# Mutational analysis of a nanobody against an Mrr-like domain protein

The target is a bacterial restriction system protein Mrr-like N-terminal domain-containing protein.

Target sequence: MADKNDLKSWIVEALAAMGGHAHWVAVARHIWATHEADLRESGDLFYTWQYQLGWAAQVLRDEGRIDKPGRGNWTLRDPLAGGQEPAKGA

Starting nanobody, numbered sequentially: EVQLLESGGGEVQPGGSLRLSCAASGFTVSDAIMHWYRQAPGKQREWVSTILPDGSTFYAESVKGRFTISRDNAKNTLYLQMSSLRAEDTAVYYCARRRRDNPSRKVWGQGTLVTVKP

Here is the predicted structure of the unmutated complex.
């Protein structure tokens, strides 16, 4: 039986499937497409999961697993963006 | 500059195995979120698998249990081990990484063709 903690794993799965960066609505769509049966069997979460998705994303951000760069986008944390490589070109 | 060069494609019988390689330059593979995608003739490019820097792996349902993504940090190379191959796995396979300047875009390799003969 799915619960709200499963939403964290499903957000990461959805972002990975969409290349690591997506609008939260696209994440929600992917979760529904891949976990509908789990959600339908989850009791109250079936009715609240989209509302709870915000909580799950915030927990992931607090854990350093995603970033929220703005305009509703969620991005898997990518240590490459923090590297000390020289800028390419001028 | 970031470059990705896929290899290891070829013809194989159903049930067979292949290992695809993606040699990376211009960055360290273990520091990046790395993906495999594939594109069958006449179809849209489809996500296959992802490995995160922490080693977590994810797979499309259609390949789960048959394909394994991995990397060799000494060779700076990403791999896709494919087994139990089926006709529907026939496609050009691409490795990909997020662009540094735009997380919604990717750097792609040129692709390597996998053909599973009937």

All structures and changes in binding described here are computed predictions, untested by measurement.

## 1. Position 53

Mutating proline 53 to alanine in the binder's CDR2 is predicted to boost binding, and this becomes the working design. Both residues rest against target Pro79, while binder Lys106 gains a hydrogen bond to the backbone of target Gly19. Removing the rigid proline ring may let the binder settle more comfortably.

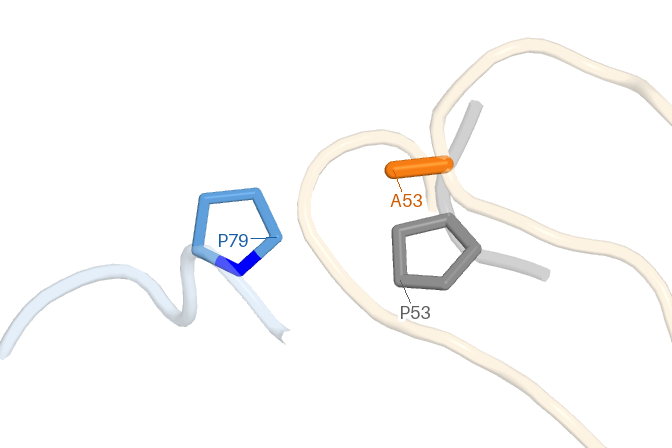
Proline 53 to alanine beside target Pro79, with the old side chain gray, the new one orange and the target blue. Dashes in these pictures mark polar contacts in a single prediction; the discussion ignores those that don't recur across predictions.

## 2. Position 58

Phenylalanine 58 to asparagine, also in CDR2, gives a far poorer predicted binder. The ring lies across Val12, Glu13 and Ala16 of a target helix, whereas the mutant cannot be placed reliably. A small polar amide probably cannot replace that broad nonpolar surface.

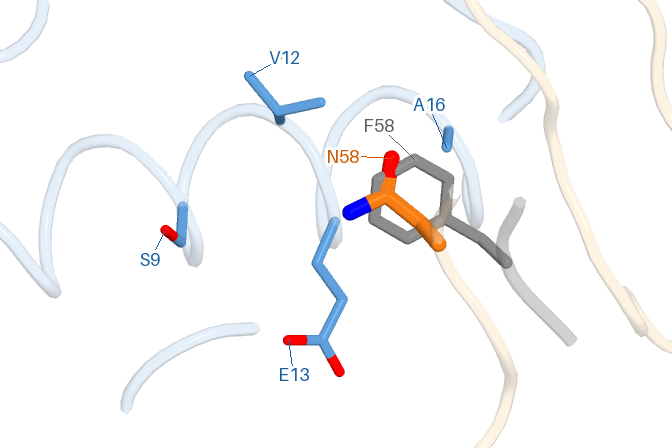
Phenylalanine 58 to asparagine, with target Ser9, Val12, Glu13 and Ala16.

## 3. Position 58

Phenylalanine 58 to tyrosine is predicted to be harmless but no improvement, so phenylalanine stays. Tyrosine covers the same helical residues, suggesting that the ring matters and the added hydroxyl contributes little.

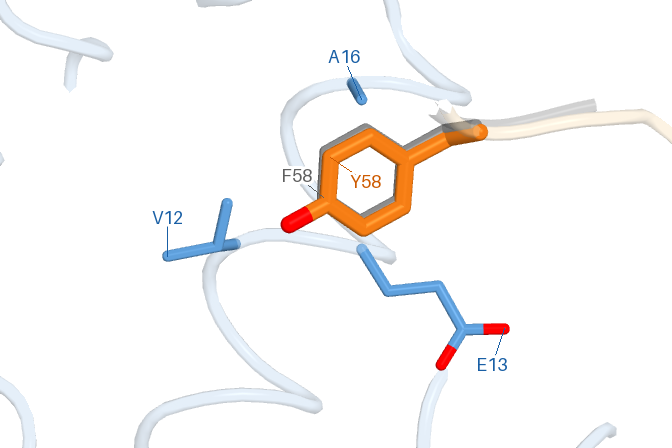
Phenylalanine 58 to tyrosine, with target Val12, Glu13 and Ala16.

## 4. Positions 32 and 99

Together, alanine 32 to tyrosine in CDR1 and arginine 99 to glycine in CDR3 are predicted to diminish binding sharply. Tyr32 meets target Leu80 more fully than alanine does, but Gly99 gives up a glancing contact with target Glu85. Binder Trp47 and Lys106 also lose hydrogen bonds to the target backbone at Ala16 and Gly19. Neither mutation can be blamed alone, and neither is kept.

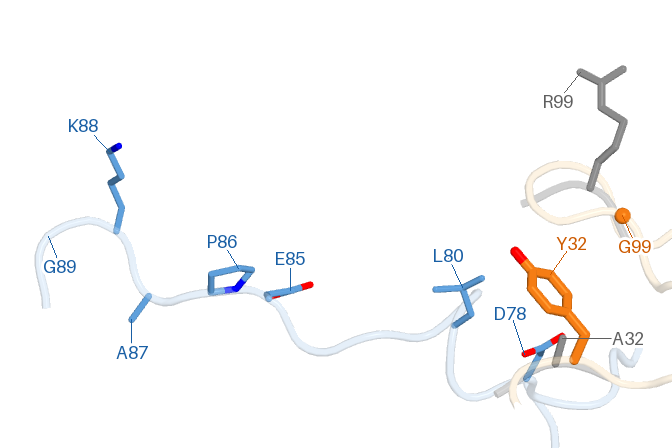
Alanine 32 to tyrosine and arginine 99 to glycine, with target Asp78, Leu80 and Glu85.

## 5. Position 58

With phenylalanine 58 to aspartate, the design is far less likely to bind, by the model. No dependable arrangement of the complex emerges. Aspartate removes the ring from the helix and would bring a negative charge near target Glu13, both plausible penalties.

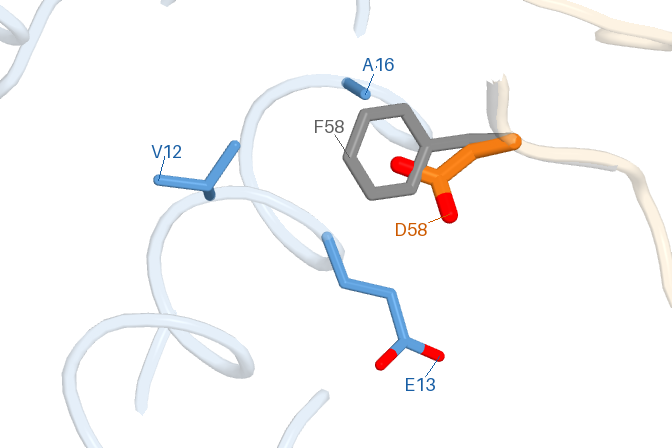
Phenylalanine 58 to aspartate, overlaid on the earlier pose beside target Val12, Glu13 and Ala16.

## 6. Positions 99 and 100

Arginine 99 to glycine with arginine 100 to glutamate is predicted to be very harmful. Binder Arg100 lies against target Glu85, but Glu100 only grazes target Ala81, Gly99 has no lasting contact, and the binder shifts. Trading two positive charges for a negative one probably suits this acidic loop poorly.

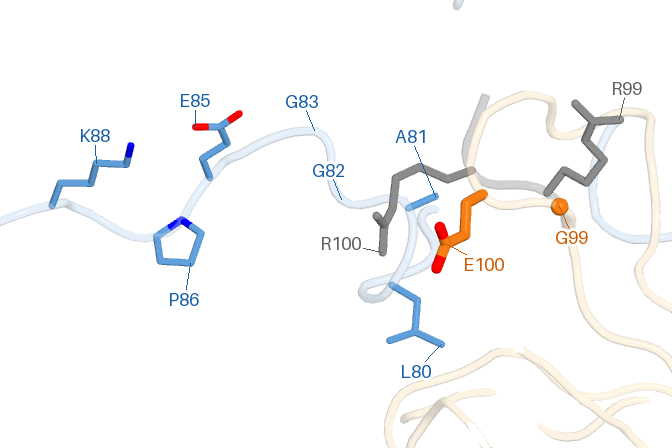
Arginine 99 to glycine and arginine 100 to glutamate, with target Leu80, Ala81 and Glu85.

## 7. Positions 32 and 100

Combining alanine 32 to lysine with arginine 100 to tryptophan yields a much poorer predicted binder. Its placement is uncertain, so no new contacts can be read. Lysine may crowd the space beside target Asp78 and Leu80, and tryptophan lacks the charge that complements target Glu85.

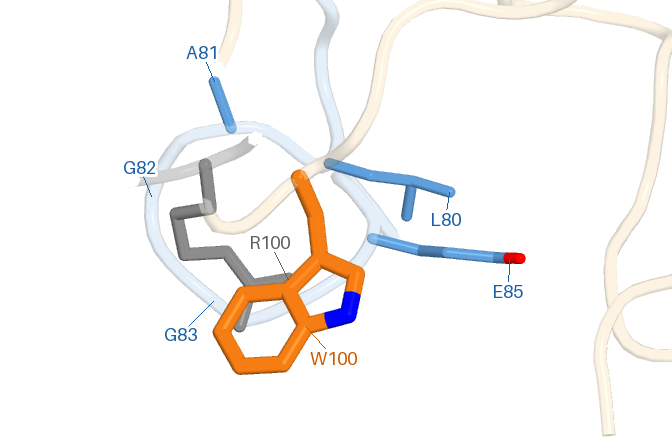
Arginine 100 to tryptophan, with target Leu80 to Gly83 and Glu85.

## 8. Positions 58 and 103

Predicted binding falls steeply with phenylalanine 58 to glycine and proline 103 to threonine. The model finds no convincing pose. Glycine leaves no side chain to cover the helix, and threonine may disturb the fit of CDR3 against target His21 and Thr75, although the two effects cannot be separated.

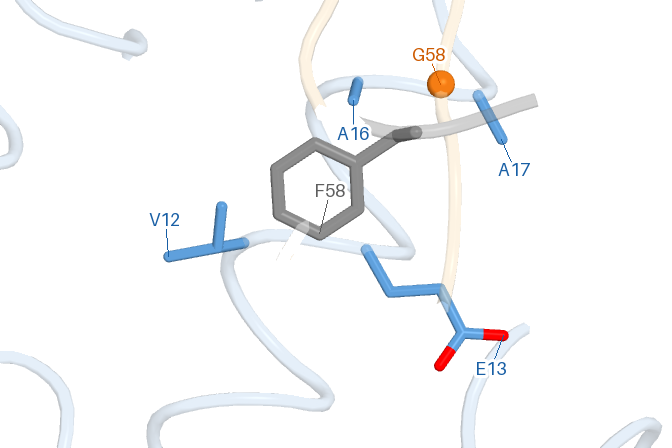
Phenylalanine 58 to glycine, with target Val12, Glu13, Ala16 and Ala17.

## 9. Positions 31 and 58

Aspartate 31 to tyrosine with phenylalanine 58 to valine is predicted to be strongly harmful. Tyr31 reaches target Pro86, whereas aspartate only brushes target residues 78 to 81. Val58 retains target Glu13 but loses Val12 and Ala16, and binder Thr50 and Lys106 lose their hydrogen bonds to the target backbone. Valine may be too short despite being nonpolar, though Tyr31 could share the blame.

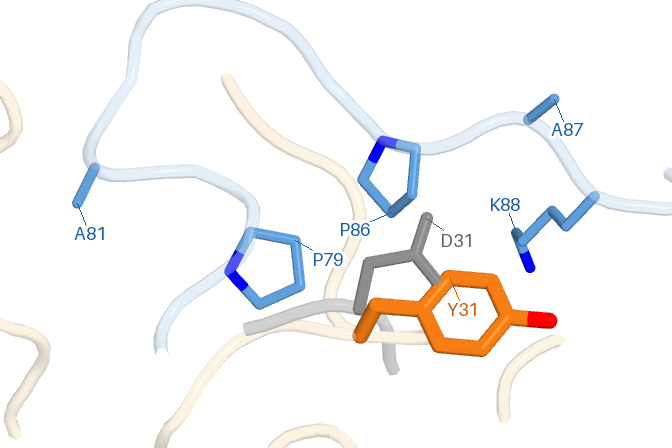
Aspartate 31 to tyrosine, with target Pro79, Ala81 and Pro86.

## 10. Positions 26 and 54

Glycine 26 to valine with aspartate 54 to glutamate gives a better predicted binder, and both join Ala53 in the working design. Val26 in CDR1 adds a nonpolar contact with target Pro86, while position 54 has no steady partner before or after. CDR3 also engages more closely: Arg98 meets target Ala81, Arg99 meets target Glu85, and Arg100 forms a backbone hydrogen bond with target Gly82. These gains apparently outweigh the lost hydrogen bond from binder Thr50 to target Ala16.

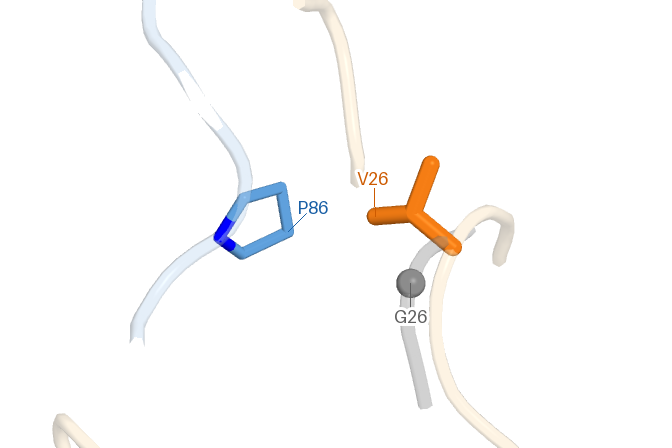
Glycine 26 to valine, with target Pro86.

## 11. Positions 26 and 100

Returning valine 26 to glycine while mutating arginine 100 to aspartate is predicted to diminish binding greatly. The contact with target Pro86 disappears, and Asp100 merely skims target Leu80 and Ala81. Target Glu85 loses its salt bridges to binder Arg97 and Arg100, which the recovered Thr50 hydrogen bond seems unable to offset.

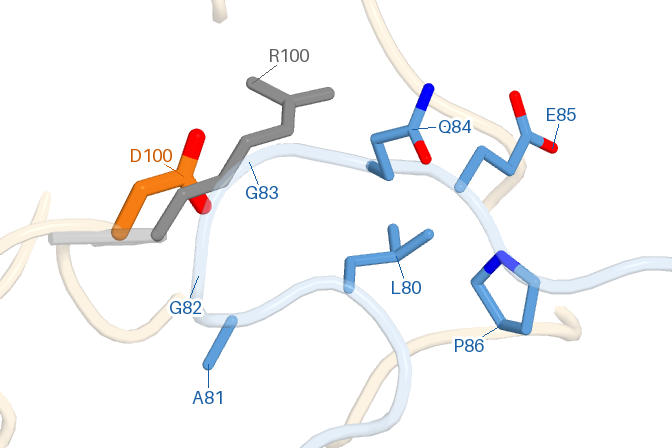
Arginine 100 to aspartate, with target Leu80 to Pro86.

## 12. Positions 26 and 59

Valine 26 to glutamine with tyrosine 59 to phenylalanine makes the design more likely to bind, by the model, and both enter the working design. Gln26 lies against target Pro86 as valine does, and neither residue at binder position 59 touches the target consistently. The contacts do not explain the gain.

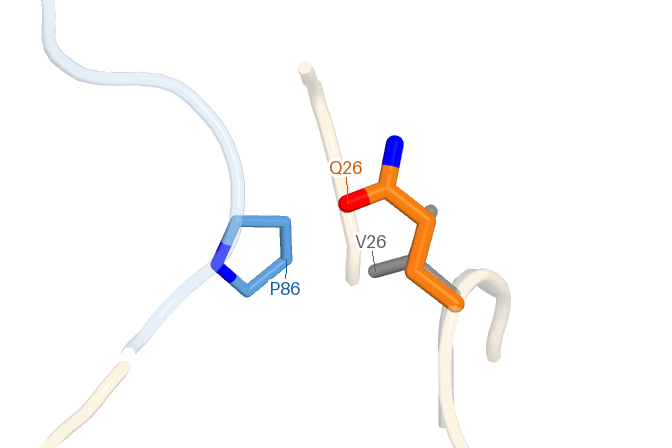
Valine 26 to glutamine, with target Pro86.

## 13. Position 100

On its own, arginine 100 to aspartate is predicted to be very harmful. Arg100 runs along target Leu80, Gly83 and Glu85, makes backbone hydrogen bonds to Gly82 and Glu85, and forms a salt bridge with Glu85. Aspartate keeps none of this, and the binder shifts, losing CDR1 contacts with target Leu80 and Pro86. Shorter reach and charge repulsion are likely causes.

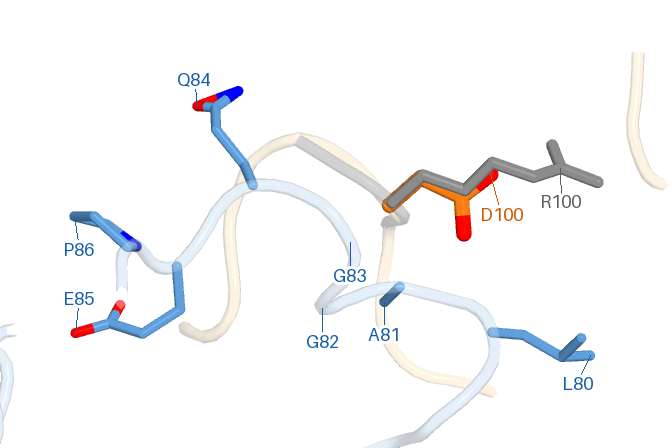
Arginine 100 to aspartate as a single mutation, with target Leu80 to Pro86.

## 14. Position 100

Arginine 100 to glutamate produces a far poorer predicted binder. Glu100 holds no stable contact with the target, and the binder sits in a different pose. Since the longer acid also fails, the negative charge is probably a larger problem than aspartate's shortness.

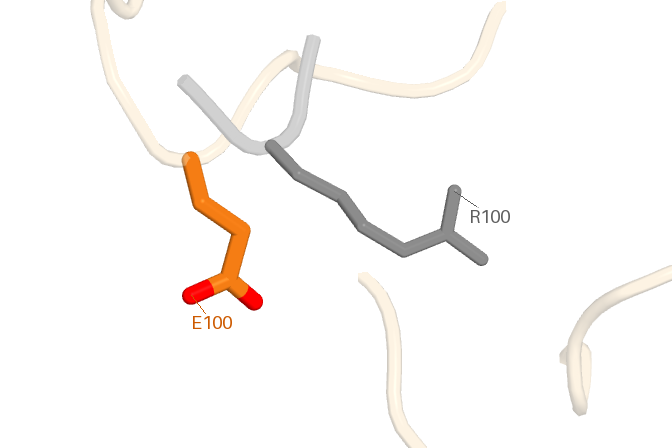
Arginine 100 to glutamate, with the old binder overlaid on the new pose and no target residue drawn.

## 15. Position 97

Arginine 97 to phenylalanine in CDR3 is predicted to diminish binding severely. Arginine offers a long stem to target Leu80 and a positive tip to target Glu85, and phenylalanine engages neither. The binder shifts, gaining hydrogen bonds to the target backbone at Met18 and Gly19 but losing CDR1 contacts with target Leu80 and Pro86. Nonpolar bulk alone appears insufficient here.

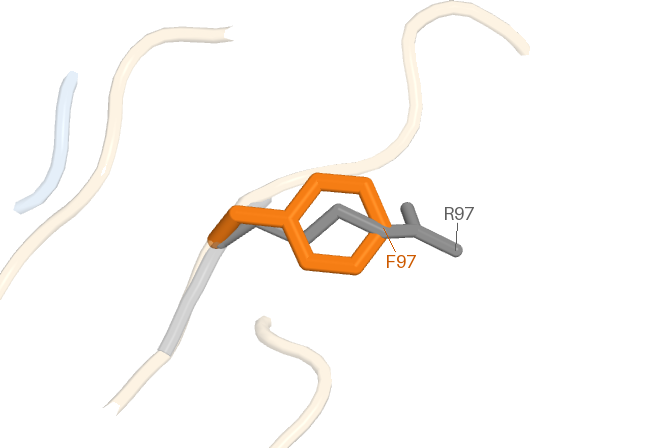
Arginine 97 to phenylalanine, with the old binder overlaid on the new pose and no target residue drawn.

## 16. Positions 52 and 99

With leucine 52 to arginine and arginine 99 to serine, the model finds binding far less likely and offers no reliable pose. Binder Leu52 lightly touches target Val12 and Leu76, a nonpolar setting that may disfavor a charge. Serine, meanwhile, lacks the length and charge that Arg99 presents to target Glu85. Either mutation could be responsible.

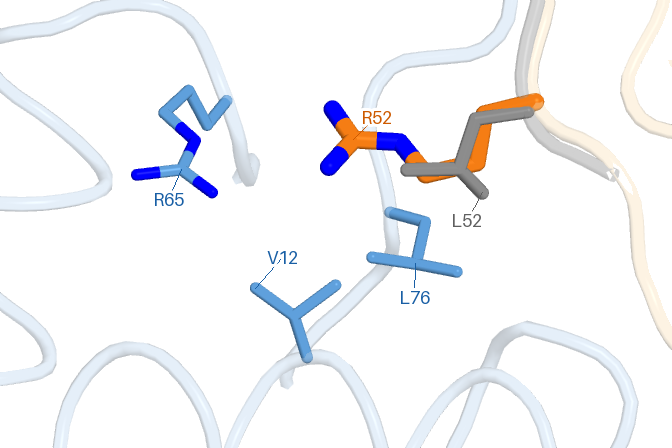
Leucine 52 to arginine, overlaid on the earlier pose beside target Val12, Arg65 and Leu76.

## 17. Positions 31 and 33

Aspartate 31 to leucine with isoleucine 33 to phenylalanine is predicted to be highly harmful. In the working design, Asp31 shares a backbone hydrogen bond with target Leu80, while Ile33 fits against target Leu76 and Asp78 and bonds to Asp78 through its backbone. The mutant cannot be positioned with confidence, perhaps because the new side chains prevent this close approach of CDR1.

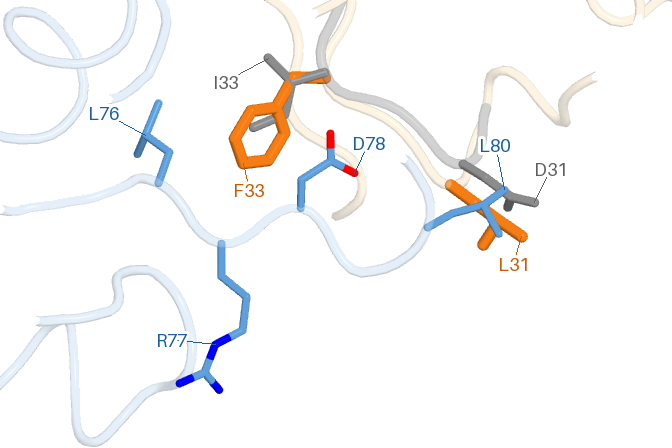
Aspartate 31 to leucine and isoleucine 33 to phenylalanine, with target Leu76, Arg77, Asp78 and Leu80.

## 18. Position 27

Phenylalanine 27 to isoleucine in CDR1 gives a much poorer predicted binder. The ring rests on target Leu80, whereas isoleucine finds no steady partner. Binder Asp31, Ala32 and Arg97 also lose their hold on Leu80, although Arg98 gains a hydrogen bond to the backbone of target Leu76. The ring seems to organize a cluster that the smaller, branched side chain cannot support.

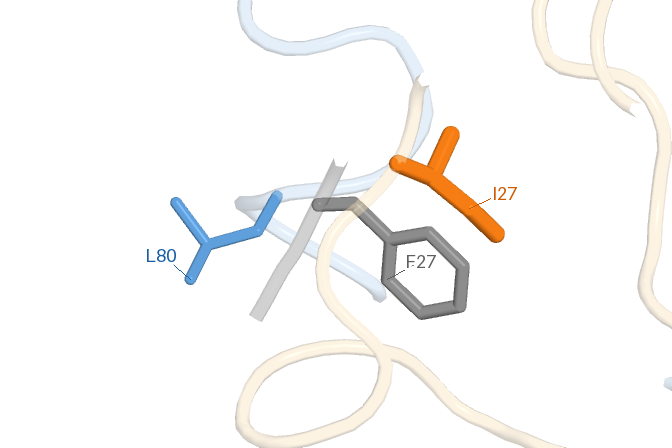
Phenylalanine 27 to isoleucine, with target Leu80.

## The final design and what the target favors

Design 12 is the best overall and a far better predicted binder than the starting nanobody. It carries glycine 26 to glutamine, proline 53 to alanine, aspartate 54 to glutamate and tyrosine 59 to phenylalanine.

Final sequence: EVQLLESGGGEVQPGGSLRLSCAASQFTVSDAIMHWYRQAPGKQREWVSTILAEGSTFFAESVKGRFTISRDNAKNTLYLQMSSLRAEDTAVYYCARRRRDNPSRKVWGQGTLVTVKP

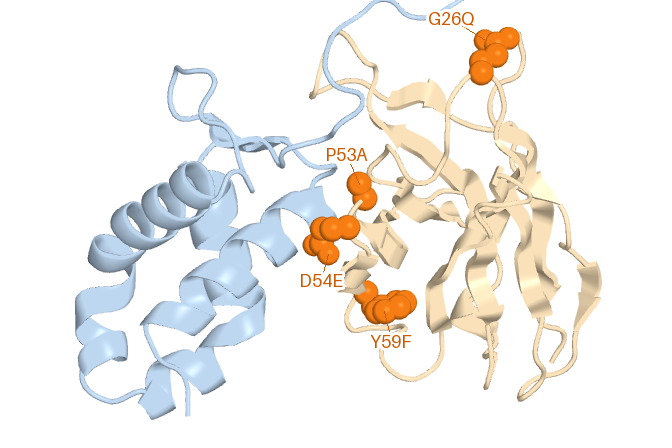
The final complex, with the target pale blue, the binder pale orange and side chains that differ from the start as orange spheres.

The predictions favor a binder that holds two parts of the target. On the helix bearing Val12, Glu13 and Ala16, they call for an aromatic ring, phenylalanine or tyrosine, at binder position 58, with Trp47 and Thr50 alongside. On the target loop from Leu76 to Pro86, they favor binder Phe27 against Leu80 and arginines at 97 and 100 paired with Glu85.

Alanine is preferred to proline at binder position 53. Valine or glutamine at 26, reaching target Pro86, also looks useful, as does retaining Ala32, Ile33 and Arg99, but that evidence comes only from paired mutations. The predictions argue against small or acidic residues at 58, acids at 100, and giving up either the ring at 27 or the arginine at 97.